Scientist: The target is a barstar (barnase inhibitor) domain-containing protein from Methanosphaera: MNTFNIDGKKVDETYLKETFDLPVFNGDFEDIYQYLCGFYTKTIINITNSTQIDQELINAFERASEDNPYVKLNIED

The starting nanobody, numbered sequentially along its chain, is: QVQLQESGGGLVQPGGSLRLSCAASGFTFSRSLMSWVRQAPGEGREWVSSIFPFGGKTYYADSVKGRFTIARDNVKNTLYLLMDSLKSDDTAVYYCARGVFGRRQPPASWGQGTQVTVSS

In silico complex, binder last:
Amino acid sequence: MNTFNIDGKKVDETYLKETFDLPVFNGDFEDIYQYLCGFYTKTIINITNSTQIDQELINAFERASEDNPYVKLNIED
Amino acid sequence: QVQLQESGGGLVQPGGSLRLSCAASGFTFSRSLMSWVRQAPGEGREWVSSIFPFGGKTYYADSVKGRFTIARDNVKNTLYLLMDSLKSDDTAVYYCARGVFGRRQPPASWGQGTQVTVSS
Repeated sequence: MNTFNIDGKKVDETYLKETFDLPVFNGDFEDIYQYLCGFYTKTIINITNSTQIDQELINAFERASEDNPYVKLNIED
Repeated sequence: QVQLQESGGGLVQPGGSLRLSCAASGFTFSRSLMSWVRQAPGEGREWVSSIFPFGGKTYYADSVKGRFTIARDNVKNTLYLLMDSLKSDDTAVYYCARGVFGRRQPPASWGQGTQVTVSS
């Protein structure tokens, strides 16, 4: 099982690249969506302080959770 | 149930070209992020390239940028790696992988690999 804990107050390009262990990230949230769609193991994304996060990133997480049954989004505000 | 079968490896001289293929089955290939990774003798596996399922975005390790091209055929469920300007440092077993984007992530699935040897 994969677990990603995201604190909205800390989010920037470096934070996202390190959190998801990406080899490259240039701020394109579509890449995060498609990356999460490739998960084959149960995955939980926990978000705190979600109002501090760009709405496009939230939308990417929501789309990934809707499109991939292995990905679950949990907003803990 | 998931099967990945690489082919097209061989012995080439420096500066030469090869095209690798990976036949895929047992999953929805057209909706999957697909990758090539390689392993040189005595080393860990190194991510080479990925192609995303939607929009066809491609990414490459710095060591292969401008020389390698990843492609997919969603009708034939086949992943390709076109390798140009090959160098001795490219000698490795090349694996087709599902869901891998970067060296640090565990693969969802791997093939058996195909050997590429670049030697004068």

Colleague: All structures and binding effects here are computed, and confirming them would take experiments.

Scientist: What does G55D, in the binder's CDR2, do in the first round?

Colleague: It is predicted to boost binding, so this design becomes the template for further swaps. Gly55 has no steady contact, whereas Asp55 hydrogen-bonds to the target's Gln34, which may outweigh sitting near the target's negative Asp31. The binder's Arg103 and Arg104 also gain contact with target Asp21 and Phe4, respectively.

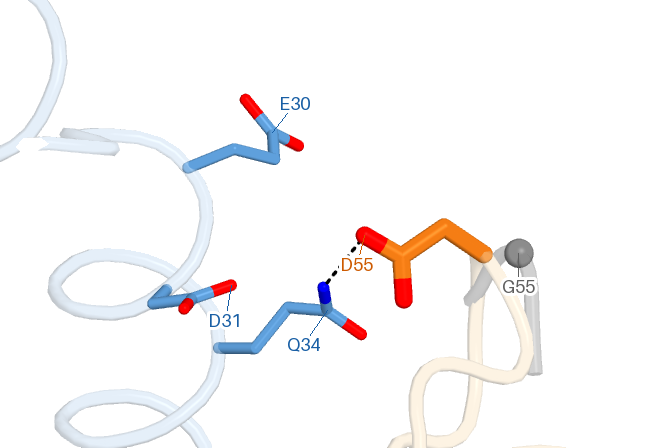
G55D is shown with the old residue gray, the new one orange, and target Glu30, Asp31 and Gln34 blue. Throughout, dashed lines are the polar contacts of just the one model drawn; some don't hold up in repeat predictions, and the text doesn't count them.

Scientist: What about R103G, in CDR3?

Colleague: Predicted binding hardly changes, and the template stays. Arg103 rests against the target's Asp21 in a salt bridge. Gly103 makes a backbone-to-backbone hydrogen bond with that residue instead, which may compensate.

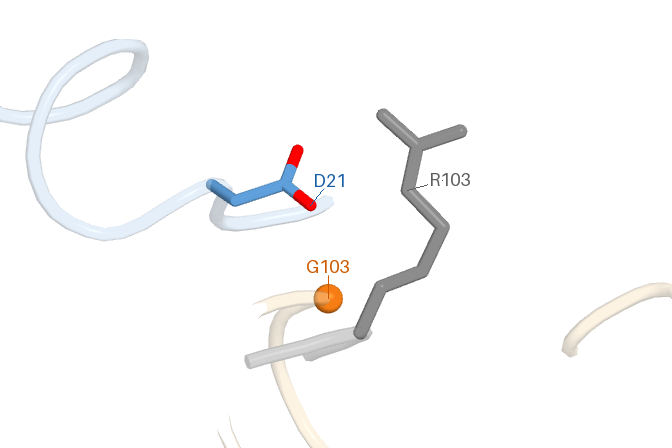
R103G is shown beside target Asp21.

Scientist: And F52H, in CDR2?

Colleague: That is predicted to be very harmful. Phe52 lies against the target's Asp31 and Gln34, and with histidine the binder cannot be placed reliably. A smaller, more polar ring may cover this helix surface poorly.

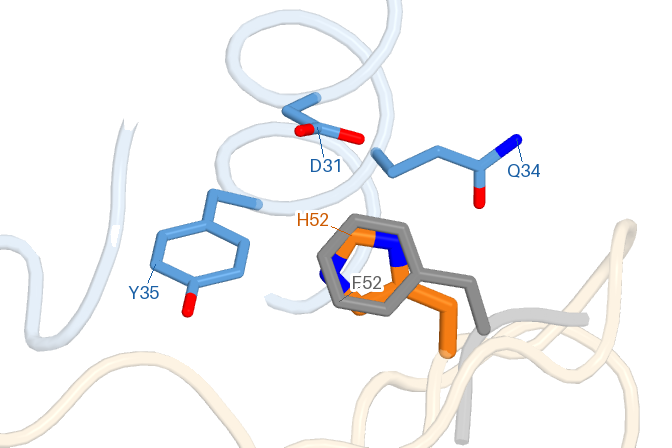
F52H appears with target Asp31, Gln34 and Tyr35.

Scientist: How does Q105F fare in CDR3?

Colleague: It is predicted to diminish binding. In the template, Gln105 hydrogen-bonds to the backbone of target Gly38 and touches Phe39. Phenylalanine reaches the target's Asn2, Phe4, Asp21 and Phe39, but its ring cannot make that bond, and the binder's neighboring arginines rearrange their contacts. Touching more of the target need not mean a better fit.

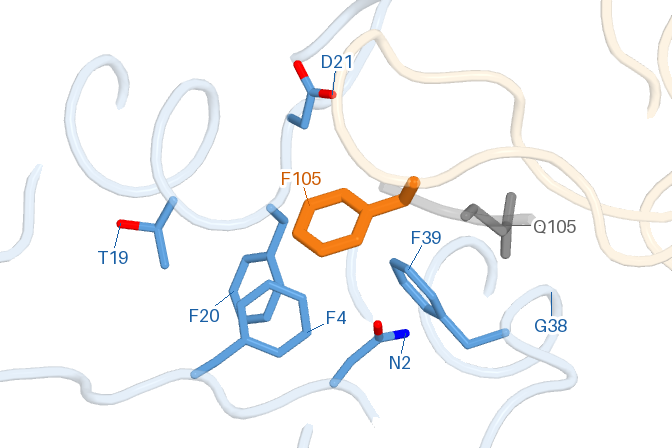
Q105F is shown among target residues including Asn2, Phe4, Asp21, Gly38 and Phe39.

Scientist: What happens with K57R, in CDR2?

Colleague: Predicted binding diminishes sharply. Lys57 forms salt bridges with the target's Asp28 and Asp31, while the arginine variant has no dependable modelled position. The charge is unchanged, so arginine's broader tip may be a poor fit at these acids.

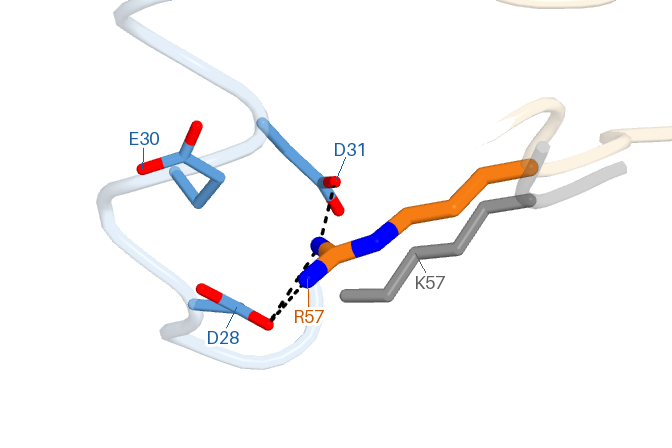
K57R appears near target Asp28, Glu30 and Asp31.

Scientist: And L33M, in CDR1?

Colleague: The swap is predicted to be harmful. Leu33 only grazes the target's Gln34 and Tyr35, whereas methionine settles against Tyr35. Those contacts don't explain the loss.

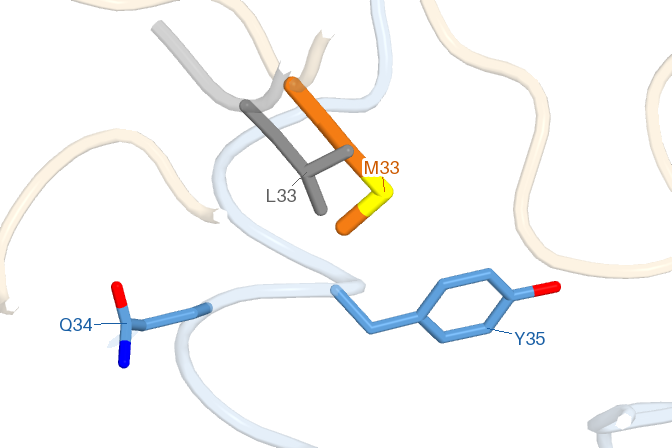
L33M is shown with target Gln34 and Tyr35.

Scientist: What does R104K do in CDR3?

Colleague: It is predicted to be harmless, but brings no gain and isn't kept. Arg104 hydrogen-bonds to the backbone of target Thr3 and touches Phe4 and Asp21. Lysine retains only the Asp21 contact, suggesting the others contribute little.

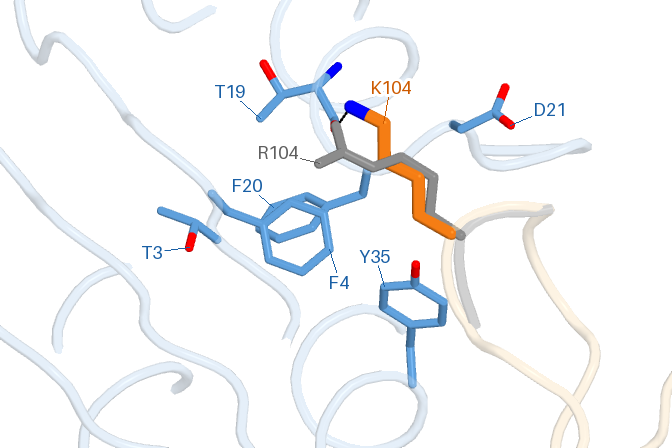
R104K appears among target residues including Thr3, Phe4 and Asp21.

Scientist: What about reversing a CDR3 charge with R103D?

Colleague: Predicted binding stays about level, so the template stands. Asp103 has no steady target contact, which suggests that arginine's salt bridge to target Asp21 is dispensable.

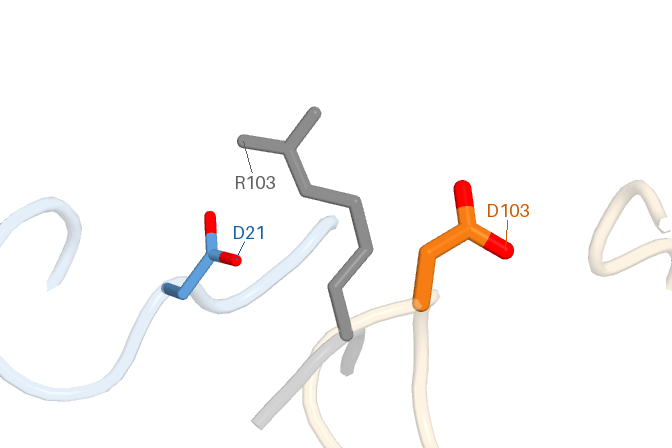
R103D is shown near target Asp21.

Scientist: Back in CDR2, how does D55Q fare?

Colleague: It is predicted to diminish binding greatly. Asp55 hydrogen-bonds to target Gln34, and with glutamine the complex becomes uncertain. Removing the like charge beside target Asp31 might seem attractive, but the site may need aspartate's short reach or its carboxylate.

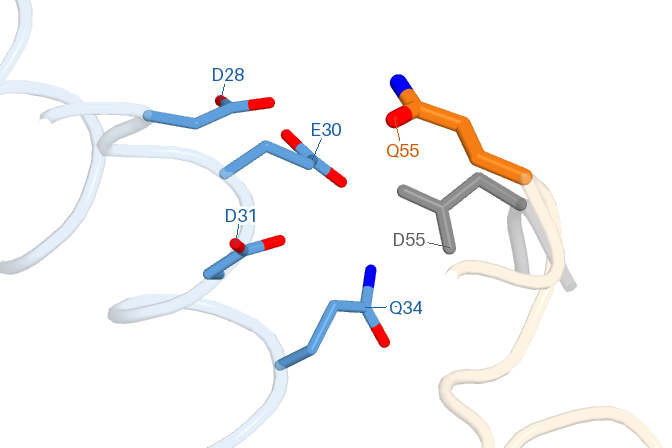
D55Q appears with target Asp28, Glu30, Asp31 and Gln34.

Scientist: And K57N, in the same loop?

Colleague: That is predicted to be harmful. Short, neutral asparagine only brushes the target's Asp28 and Asp31, giving up lysine's salt bridges. Together with the arginine round, this suggests that both charge and shape matter here.

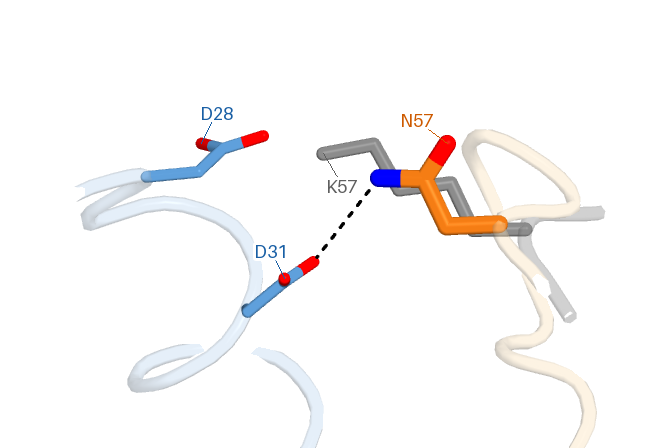
K57N is shown beside target Asp28 and Asp31.

Scientist: What does R103K do in CDR3?

Colleague: The predicted effect is neutral, and the template is unchanged. Lysine keeps the positive charge but loses steady contact with target Asp21, again suggesting that the salt bridge matters little.

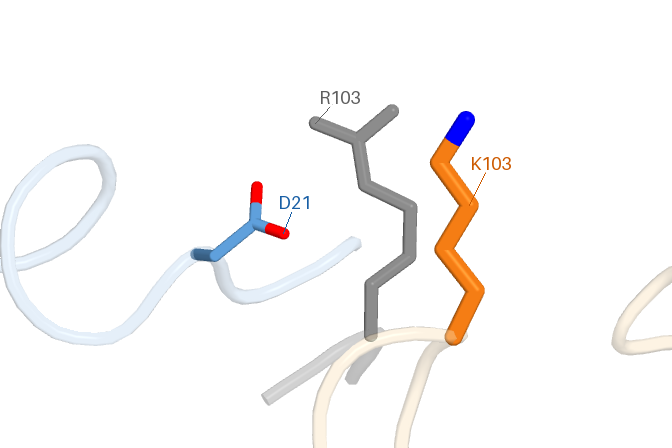
R103K appears with target Asp21.

Scientist: How about F54N, in CDR2?

Colleague: Binding is predicted to diminish. Phe54 lies against the target's Tyr33 and Gln34, and its backbone hydrogen-bonds to Gln34. Asparagine bonds to target Glu30 instead. The binder's Pro53 gains contact with Gln34, but Asp55 loses its bond there and Arg103 no longer rests against target Asp21. The aromatic ring probably helps seat the loop.

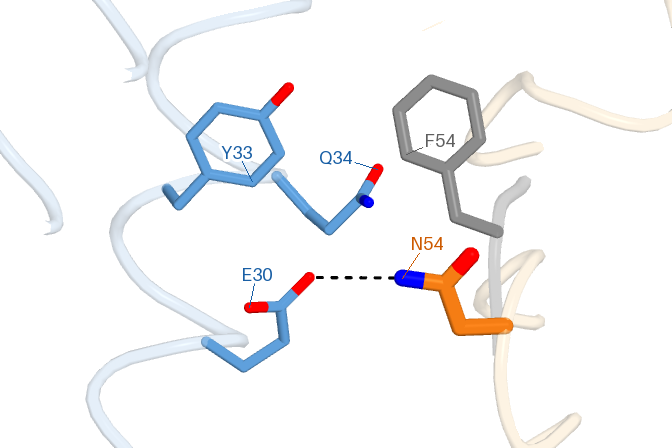
F54N is shown with target Glu30, Tyr33 and Gln34.

Scientist: This round pairs R103S with Q105D in CDR3. What follows?

Colleague: Together they are predicted to be helpful, and both enter the template. Ser103 hydrogen-bonds to target Asp21 in place of the salt bridge. Asp105 stays against target Phe39 but lacks glutamine's bond to Gly38. Elsewhere, the binder's Pro53 meets target Gln34, and Arg104 trades contact with target Asp21 for a hydrogen bond from its own backbone to Asn2. Neither swap appears alone, so neither can take the credit.

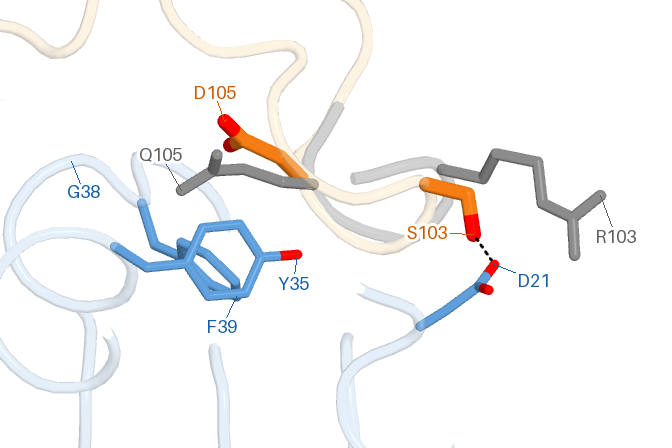
R103S and Q105D appear with target Asp21, Tyr35, Gly38 and Phe39.

Scientist: What about P107L, further along CDR3?

Colleague: It is predicted to be harmful. Pro107 has no steady contact. Leucine reaches target Thr41 and the binder's Trp47 gains target Val24, but Asp105 loses target Phe39. Proline's rigidity may be holding the loop in a useful shape.

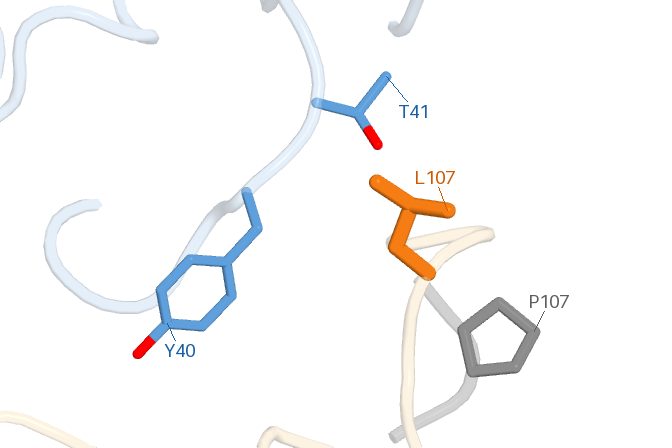
P107L is shown near target Tyr40 and Thr41.

Scientist: And D55G, restoring the original CDR2 residue?

Colleague: Predicted binding diminishes steeply. The hydrogen bond to target Gln34 disappears, while the binder's Pro53 and Phe54 lose their contacts with target Gln34 and Cys37, respectively. Aspartate seems to steady its neighbors in a way flexible glycine cannot.

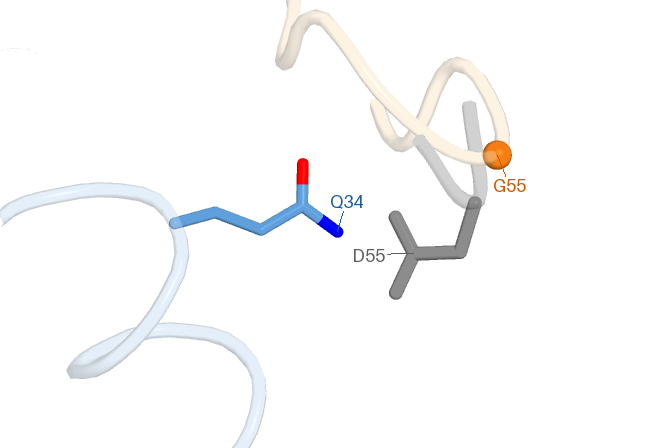
D55G appears beside target Gln34.

Scientist: How does K57Y fare in CDR2?

Colleague: It is predicted to be very harmful. Bulky, uncharged tyrosine cannot replace lysine's salt bridges to target Asp28 and Asp31, which may be why no reliable arrangement of the complex emerges.

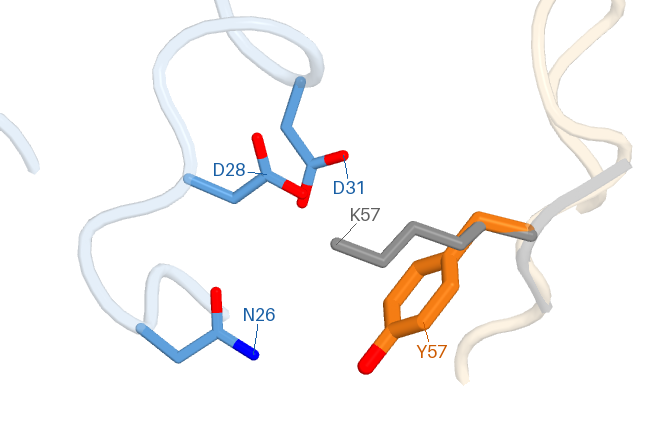
K57Y is laid onto the template's pose beside target Asn26, Asp28 and Asp31.

Scientist: What does V100A do in CDR3?

Colleague: It is predicted to boost binding and joins the template. Neither valine nor alanine steadily touches the target, though the binder's framework residue Trp47 gains contact with target Val24. The smaller side chain might let the loop settle differently, but the contacts offer no direct explanation.

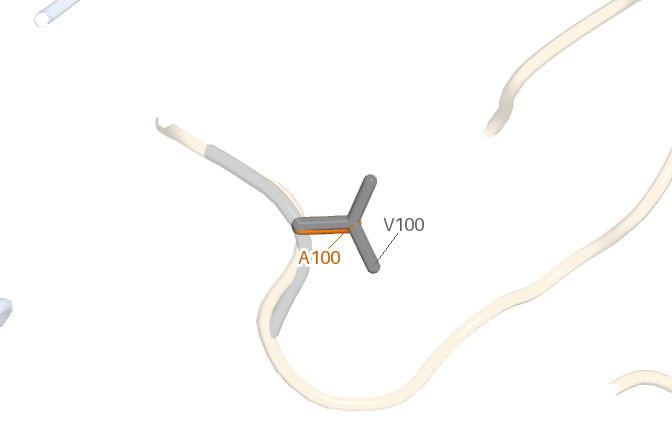
V100A is shown with no target residue close enough to draw.

Scientist: And D55R, in CDR2?

Colleague: That is predicted to diminish binding severely. Asp55 bonds to target Gln34, whereas arginine leaves the binder's placement uncertain. A positive charge might seem suited to the nearby target acids, but the glycine, glutamine and arginine variants all point to a specific fit for aspartate.

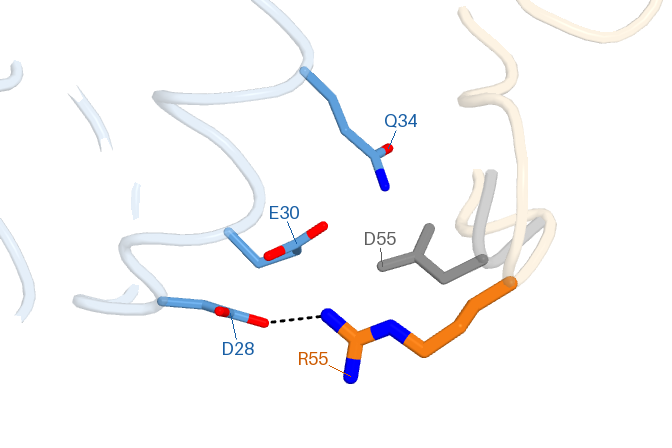
D55R appears with target Asp28, Glu30 and Gln34.

Scientist: What about Y59H in CDR2 together with D105S in CDR3?

Colleague: The pair is predicted to be very harmful. His59 keeps the hydrogen bond to target Asp31 but loses tyrosine's packing against Val24 and Asp31. Ser105 keeps target Phe39 and adds Tyr35. The binder's Lys57 gains packing against Asp31, while Arg104 loses its backbone bond to target Asn2. Losing the larger ring is a plausible cause, but the two effects cannot be separated.

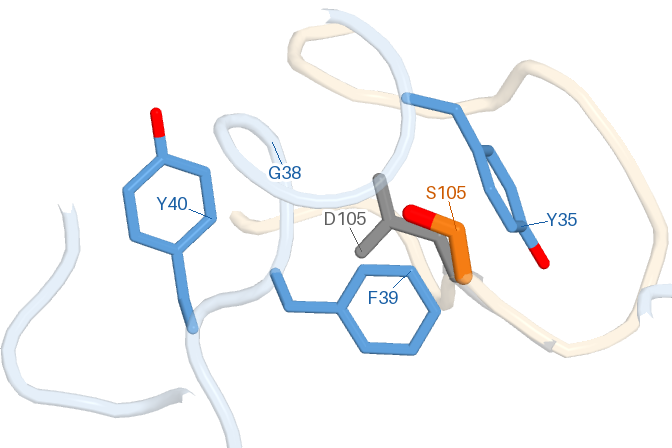
D105S is shown with target Tyr35, Gly38, Phe39 and Tyr40.

Scientist: Which design is best overall?

Colleague: The one carrying G55D, V100A, R103S and Q105D, which together are predicted to boost binding greatly over the start: QVQLQESGGGLVQPGGSLRLSCAASGFTFSRSLMSWVRQAPGEGREWVSSIFPFDGKTYYADSVKGRFTIARDNVKNTLYLLMDSLKSDDTAVYYCARGAFGSRDPPASWGQGTQVTVSS

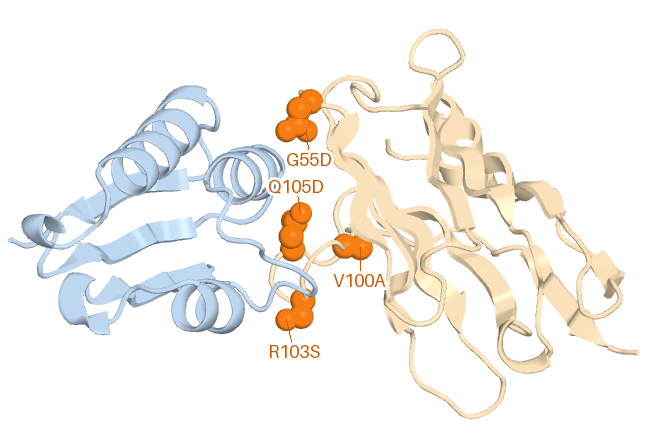
The final complex shows the target in pale blue and the binder in pale orange, with side chains changed from the start as orange spheres.

Scientist: So what does this target want from a binder?

Colleague: The predictions favor a CDR2 closely matched to the target's stretch from Asp28 to Cys37. That means phenylalanine rings at binder positions 52 and 54 against the helix, aspartate at 55 bonding to Gln34, and lysine at 57 pairing with Asp28 and Asp31. The binder's Tyr59 probably belongs in that set, though it is never changed alone.

The confidently modelled final interface also has the binder's Trp47 and Phe101 over target Pro23 and Val24, and its Arg98 against target Tyr40, but no swap tests them. In CDR3, the predictions favor a small alanine at 100, proline at 107, and Ser103 together with Asp105. Position 103 tolerates varied side chains, and 104 accepts lysine.

They disfavor polar replacements for the CDR2 phenylalanines, methionine at 33 and phenylalanine at 105. They also warn against choosing by charge alone: despite the target's acidic patch, arginine at either 55 or 57 is predicted to be very harmful.